# Reading the contacts between a minibinder and leucine–tRNA ligase

A glycine, its backbone unshielded by any side chain, sits in a loop beside the strands that form this binding site. The target is leucine–tRNA ligase from a Gammaproteobacteria bacterium, possibly just one domain of it, and the binder is an 88-residue miniprotein. All structures and binding effects here, however believable, are computed rather than measured.

Target: MWNQLGNQNIIIDVEWPEADESLLEKKSIEIAIQINGKLRGQITVDSNLPQIEIEKIAKEQENIRKYIEGKDTKKIIYIDKKLLNFVI

Starting binder: SSSSSDEETERVVALGVAAIVAAIESSEDEDEFDTLLPNFTREQVDRVVRRVLARVPGVEIEVEPVGPGADGEGLYKFKLKVRKRRSS

Here is the predicted structure of the unmutated complex.
């Protein structure tokens, strides 16, 4: 059931015209943001950003900020360009 | 070149293990939960699961590929269903 039910097309939908193939030069990557192993969001960042900058951007997202604000982060686990997990 | 790939694989596996163990420790009140390992190979996930099971007794983990990875070199998104069978 997890296969191609066409949901892929919906996720990308029409943010860009398919004919644009436009913007490979920016080299943006999507990083999944998890809190205690649960997916809570994602960010699109420049692939050149160091981990510390990725952490800052992730913490600015509202869905992430509300979980970590006021709590000590016990551990941050970053898997290179794949995911960032805040252990609280 | 293979040895370079092996070192990266061990690093990715170690970080995956750390993420899953942290999720287990953070879910003390939950008997089961799901977590995600995006862009892993099957070999990497198998190693992660083996090491988690060795470190955390009384846990069962089911692995489900839930989508293709970013580049099609055997990278997939894996959902891990973690169940705690403890205390009784």
């Amino acid at each position: 059931m997890w296969n191609q039910l066409g949901n892929q097309n919906i996720i990308i939908d029409v943010e860009w015209p398919e004919a644009d193939e436009s913007l490979l030069e920016k080299k943006s990557i999507e990083i999944a943001i998890q809190i205690n192993g649960k997916l809570r969001g994602q960010i699109t960042v420049d692939s050149n950003l160091p981990q510390i900058e990725i952490e800052k951007i992730a913490k600015e997202q509202e869905n992430i900020r509300k979980y970590i604000e006021g709590k000590d982060t016990k551990k941050i686990i970053y898997i290179d360009k794949k995911l960032l997990n805040f252990v609280i | 070149s293979s040895s370079s790939s092996d070192e990266e694989t061990e690093r990715v596996v170690a970080l995956g293990v750390a993420a899953i163990v942290a999720a287990i420790e953070s879910s003390e009140d939950e008997d089961e939960f799901d977590t995600l390992l995006p862009n892993f190979t099957r070999e990497q996930v198998d190693r992660v699961v083996r090491r988690v099971l060795a470190r955390v007794p009384g846990v069962e983990i089911e692995v489900e590929p839930v989508g293709p990875g970013a580049d099609g070199e055997g990278l997939y998104k894996f959902k891990l269903k973690v169940r705690k069978r403890r205390s009784s």

At the start, the binder's first helix lies against target I77 and I79 and reaches the loop holding N36 and that glycine, G37. Its first strand makes backbone hydrogen bonds to target Q34 and K82. Each variant is built on the running best and compared with it.

## The first helix and first strand

Is A19→I, in the binder's first helix, predicted to bind better or worse than the starting design?

Prediction: Better. Alanine only grazes target I77 and N85, whereas isoleucine packs against I77, I79, L83 and N85. The larger, branched side chain probably fills space over this mostly hydrophobic patch. The swap is carried forward.

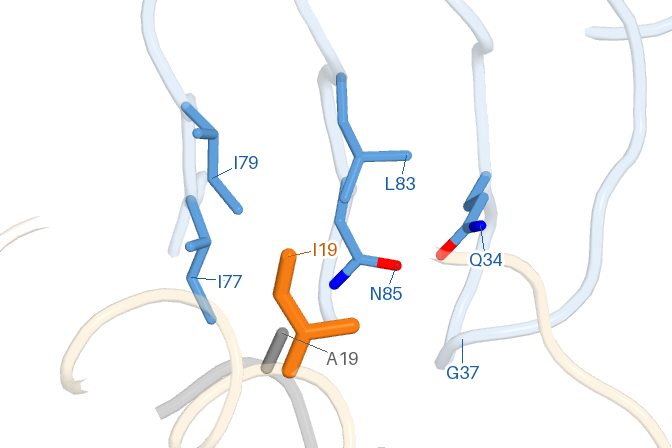
A19→I near target I77, I79, L83 and N85, with the old side chain gray, the new one orange and target residues blue. In every panel, a dashed line is a polar contact in that particular model; only those that persist from model to model count as bonds in the text.

Where does L36→R, in the binder's first strand, belong: predicted stronger, weaker or unchanged?

Prediction: Stronger. Both residues make the same backbone hydrogen bond to target Q34, so the contacts do not explain the gain. R36 joins the running best.

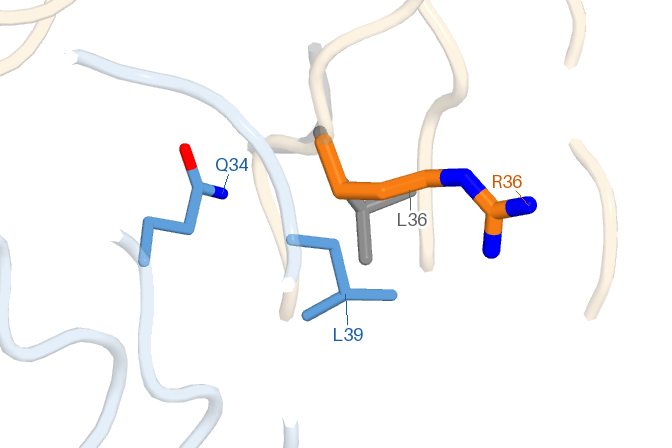
L36→R with target Q34 and L39.

Should L75→Y, in a binder loop, be adopted on its expected affinity?

Prediction: No; it seems to undermine binding. Leucine has no lasting target contact, and tyrosine only brushes target K82. Meanwhile binder F40 stops packing on K82, so the bulky ring may disturb a better contact than it offers. L75 stays.

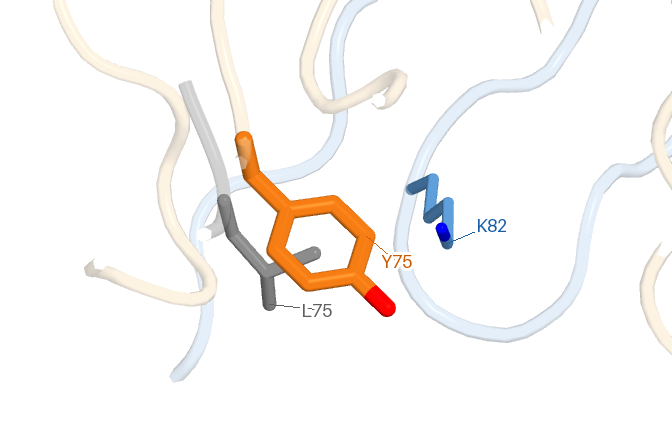
L75→Y with target K82.

Does the helix reversal I19→A give a tighter or looser modelled binder?

Prediction: Looser. Alanine packs on target I77 but gives up I79, L83 and N85. With R36 now present, the larger hydrophobic side chain is still favored, and I19 stays.

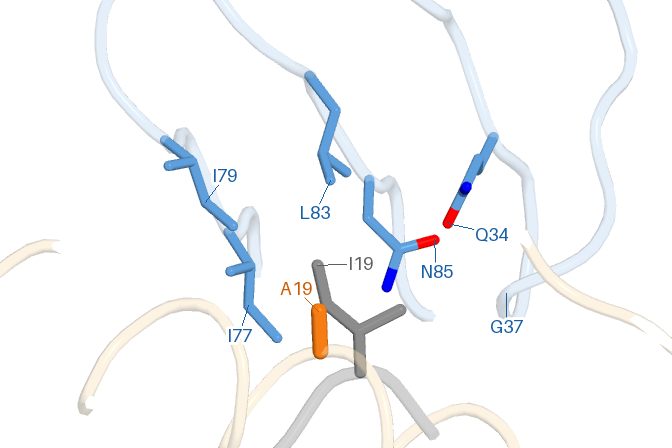
I19→A with target I77, I79, L83 and N85.

Is N39→S, on the binder's first strand, expected to bind better or worse?

Prediction: Worse. Serine still packs on target K82, but the backbone hydrogen bond to it disappears, as does binder F40's packing there. Asparagine may help hold this stretch of backbone in position, and it is retained.

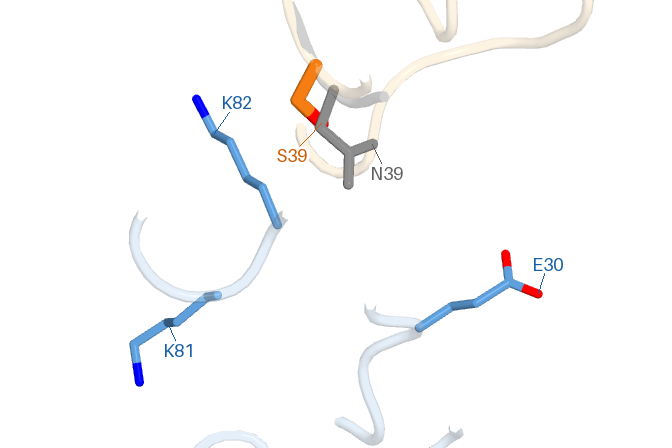
N39→S with target E30, K81 and K82.

## Around the edges of the site

Is K77→P, in the binder's third strand, predicted to be stronger, weaker or unchanged?

Prediction: Weaker. Lysine's faint contact with target E30 goes, although binder P38 gains packing on target A32. Proline lacks both the positive charge and a backbone NH, so it could cost an attraction to E30 or unsettle the strand. K77 stays.

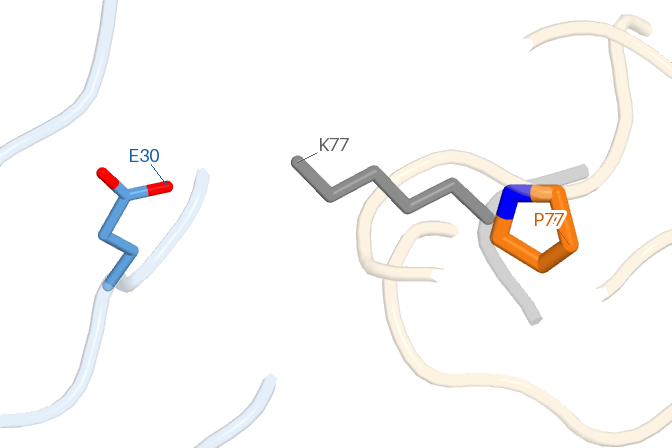
K77→P with target E30.

Does A23→V, in the binder's first helix, merit keeping on computed affinity?

Prediction: No; binding appears to suffer. Alanine lightly touches target N36 and G37. Valine packs on N36, but binder S26 loses its own packing there, suggesting that the extra bulk displaces a neighbor. A23 stays.

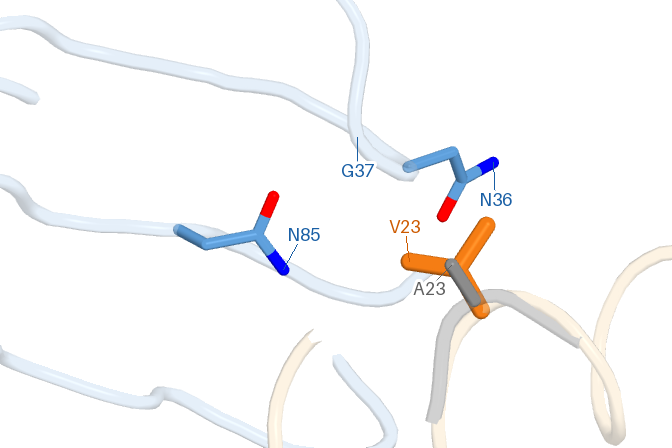
A23→V near target N36, G37 and N85, with the old binder laid onto the new pose.

Is A18→E, on the same helix, modelled as tighter or looser?

Prediction: Tighter. Alanine hardly reaches target I77, while glutamate packs on it and forms a salt bridge with target K75. Glutamate seems suited to this border, with its carbon stem against the isoleucine and its charged tip by the lysine. E18 is carried forward.

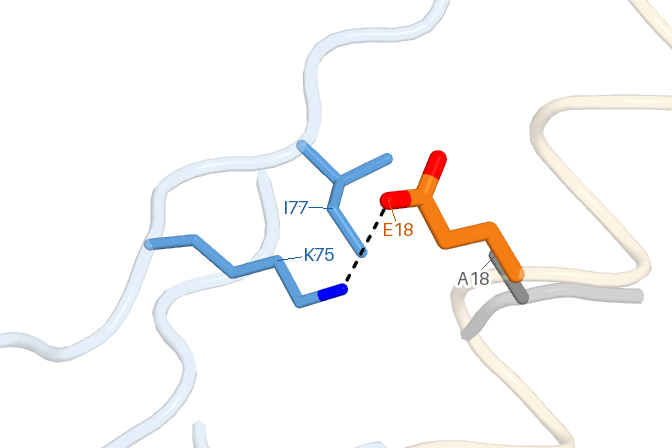
A18→E with target K75 and I77.

Would E30→G, in the binder's first strand, be expected to bind better or worse?

Prediction: Worse. The salt bridge to target K38 vanishes, and glycine supplies no steady contact in its place. Glycine's flexibility may also loosen the strand. The binder keeps E30.

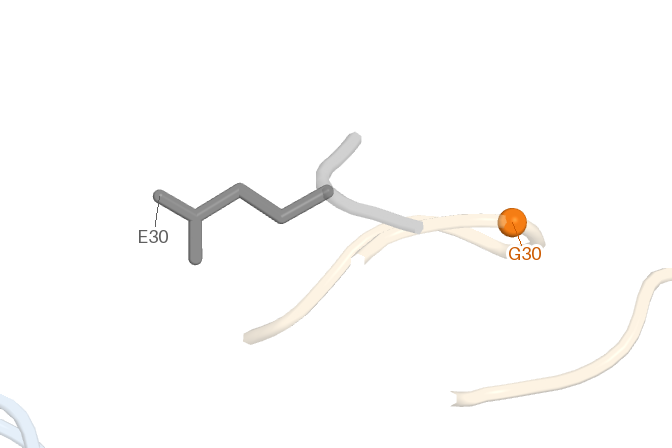
E30→G, with the old binder laid onto the new pose and no target residue near enough to draw.

## Along and behind the contact face

Which describes I20→V, in the binder's first helix: predicted stronger, weaker or unchanged?

Prediction: Much weaker. Neither residue has a steady target contact, yet binder V12 loses its packing on target K82. I20 may support the helix from within the binder, though the contacts alone do not account for so large a drop. It is retained.

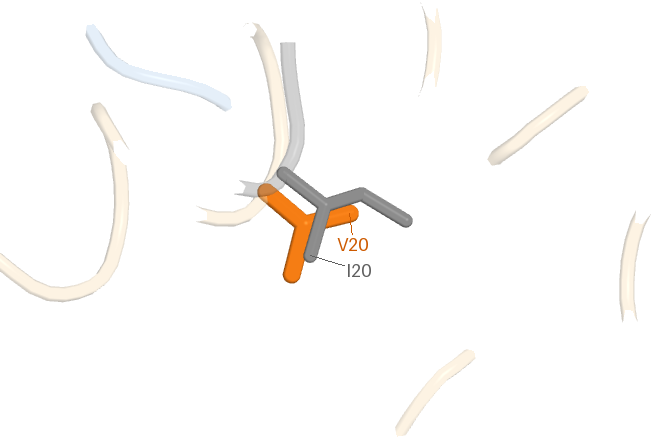
I20→V, with no target residue near enough to draw.

Should L37→Q, on the binder's first strand, be taken up for its modelled affinity?

Prediction: No; it seems to harm binding severely. Leucine just grazes target L83, while glutamine hydrogen-bonds to target Q34 and the G37 backbone. However, binder T35 loses its bond to Q34, and binder V12 and F40 both lose their packing on K82. The polar newcomer appears to compete with T35 and upset the surrounding fit. L37 stays.

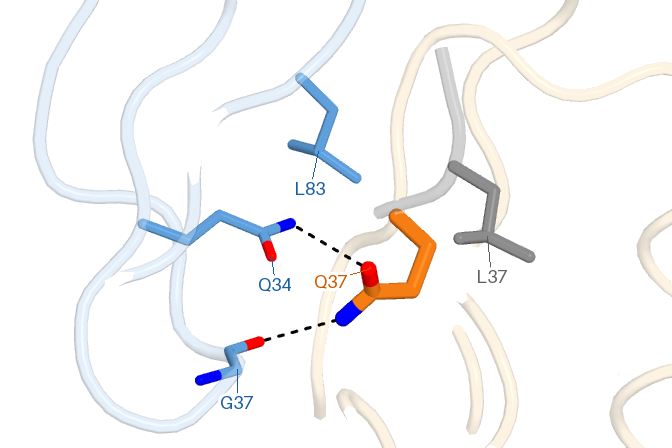
L37→Q with target Q34, G37 and L83.

Is L15→Y/E18→N/L37→I/N39→L, spanning the binder's first helix and strand, computed to be tighter or looser?

Prediction: Far looser, with no reliable placement on the target. In the running best, L15 packs on target I77 and I79, E18 pairs with K75, L37 skims L83 and N39 bonds to K82. New contacts cannot be trusted, and no single swap can be blamed. All four are dropped.

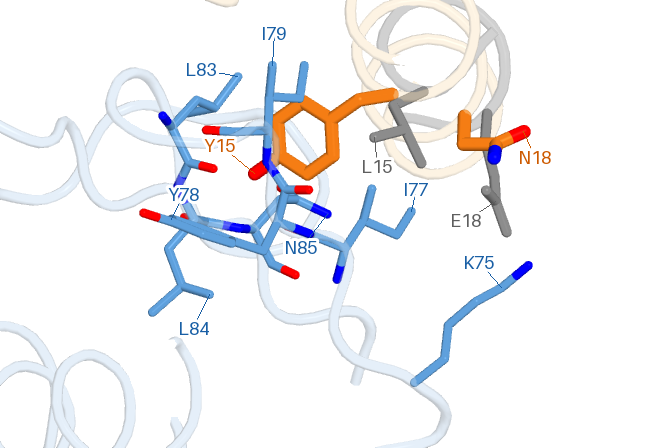
L15→Y and E18→N near target K75, I77, I79 and L83, with the variant laid onto the earlier design's pose.

Is P38→L, in the binder's first strand, predicted to bind better or worse?

Prediction: Much worse. Proline packs on target L83, whereas leucine packs on A32 instead. Proline's compact ring may both fit L83 and fix the local backbone shape in a way leucine cannot. P38 stays.

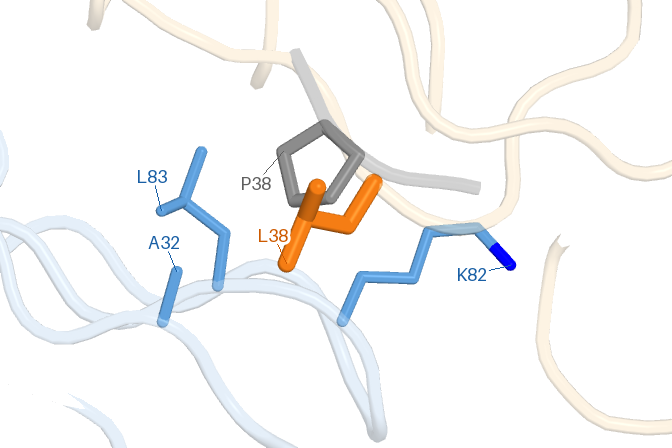
P38→L with target A32, K82 and L83.

Does K77→Q, in the binder's third strand, fall under stronger, weaker or unchanged in the model?

Prediction: Much weaker. The light touch on target E30 goes, and binder V12 loses its packing on target I79 and K82. Glutamine suits a strand well, so proline's backbone problem cannot explain both results here. Lost positive charge is common to both and may matter, though that faint contact hardly explains this drop. K77 stays.

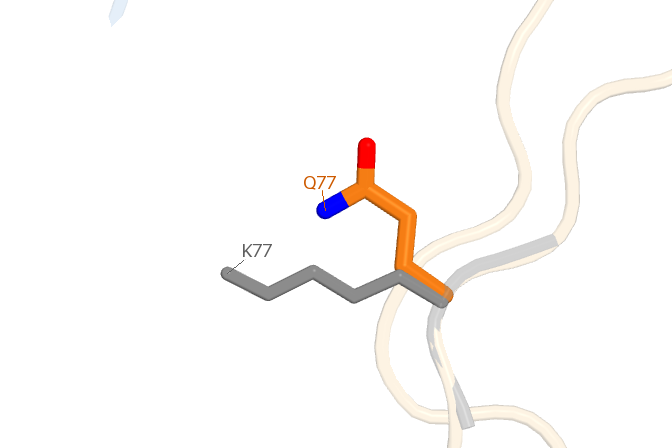
K77→Q, with the old binder laid onto the new pose and no target residue near enough to draw.

Does predicted affinity argue for V12→K, in the binder's first helix?

Prediction: No; binding seems to decline. Valine packs on target I79 and K82, while lysine scarcely meets I79. Target K82 gains a salt bridge with binder D71 and packing from P38, but loses N39's backbone bond and F40's packing. A positive charge probably fits poorly beside an isoleucine and another lysine. V12 stays.

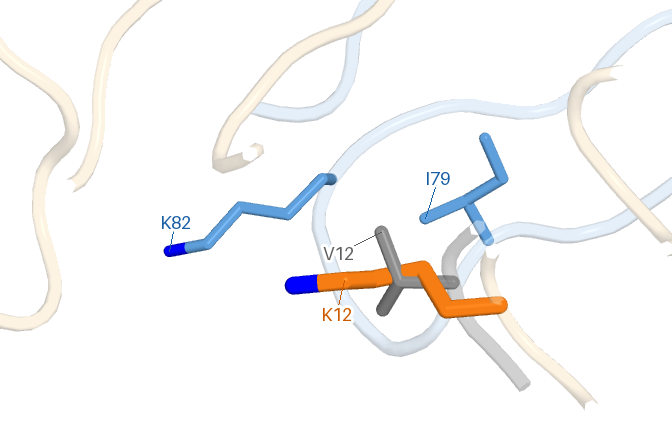
V12→K with target I79 and K82.

## Beside the target's glycine loop

Is the binder variant S26→D/S27→A/G58→N/E64→R expected to be tighter or looser?

Prediction: Tighter. At the end of the first helix, D26 keeps serine's packing on target N36 and adds a hydrogen bond to it. Loop positions 27 and 58 and second-strand position 64 have no steady target contact before or after. Target K38 loses its salt bridge with binder E30 and gains packing from binder F33. The new hydrogen bond is a plausible contributor, but no swap is tested alone. All four are carried forward.

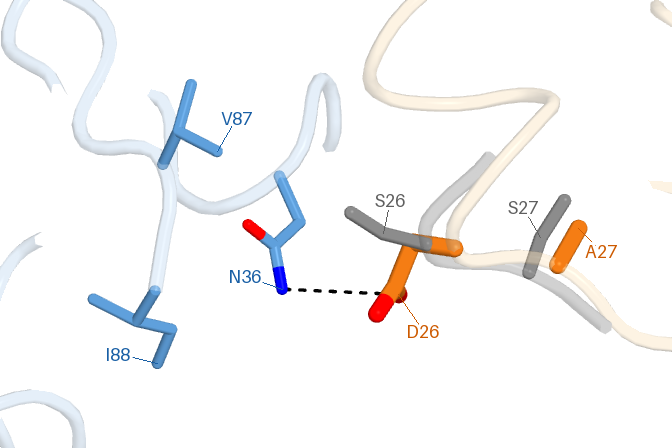
S26→D and S27→A with target N36, V87 and I88.

Should T35→S, on the binder's first strand, be expected to bind better or worse?

Prediction: Much worse. Threonine hydrogen-bonds to target Q34 and the G37 backbone, while serine keeps only the G37 bond. Binder F40 also loses its packing on target K82. Threonine's methyl group probably helps orient the hydroxyl and steady the strand. T35 stays.

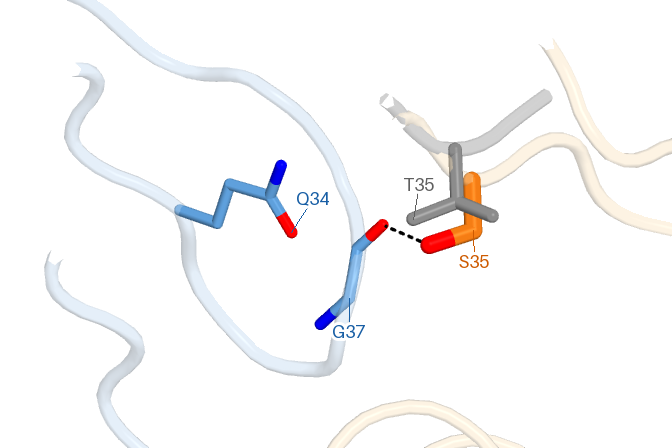
T35→S with target Q34 and G37.

## What this target wants

The best design overall carries A18→E/A19→I/S26→D/S27→A/L36→R/G58→N/E64→R. It is predicted to bind far better than the start, with a confidently modelled interface.

Final binder: SSSSSDEETERVVALGVEIIVAAIEDAEDEDEFDTRLPNFTREQVDRVVRRVLARVPNVEIEVRPVGPGADGEGLYKFKLKVRKRRSS

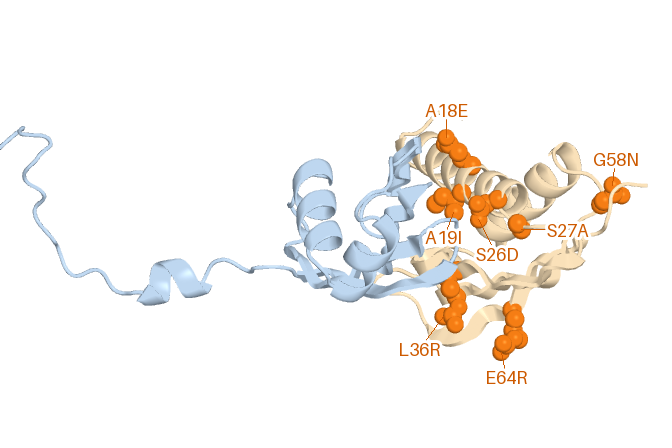
The whole final complex, with the target pale blue, the binder pale orange and side chains that differ from the start as orange spheres.

The predictions favor hydrophobic helix side chains over the target's I77, I79 and L83 patch: binder V12, L15 and especially I19, with A22 resting on target V87. They favor a small residue at binder position 23, and the best design offers target N36 a hydrogen-bond partner in D26. Glutamate is preferred to alanine at position 18, although its salt bridge to target K75 is not among the final contacts.

Along the binder's first strand, the predictions favor T35 bonding to target Q34 and G37, and R36, which in the final model bonds to Q34 through its backbone and packs on target L39. They also favor nonpolar L37, P38 against target L83, and N39 and F40 against target K82. Binder F33 covers target K38.

The predictions disfavor charge at binder position 12, added bulk at 23 or 75, glycine at 30, and new polar contacts that displace established ones. They also favor leaving binder I20 and K77 intact, little as either touches the target.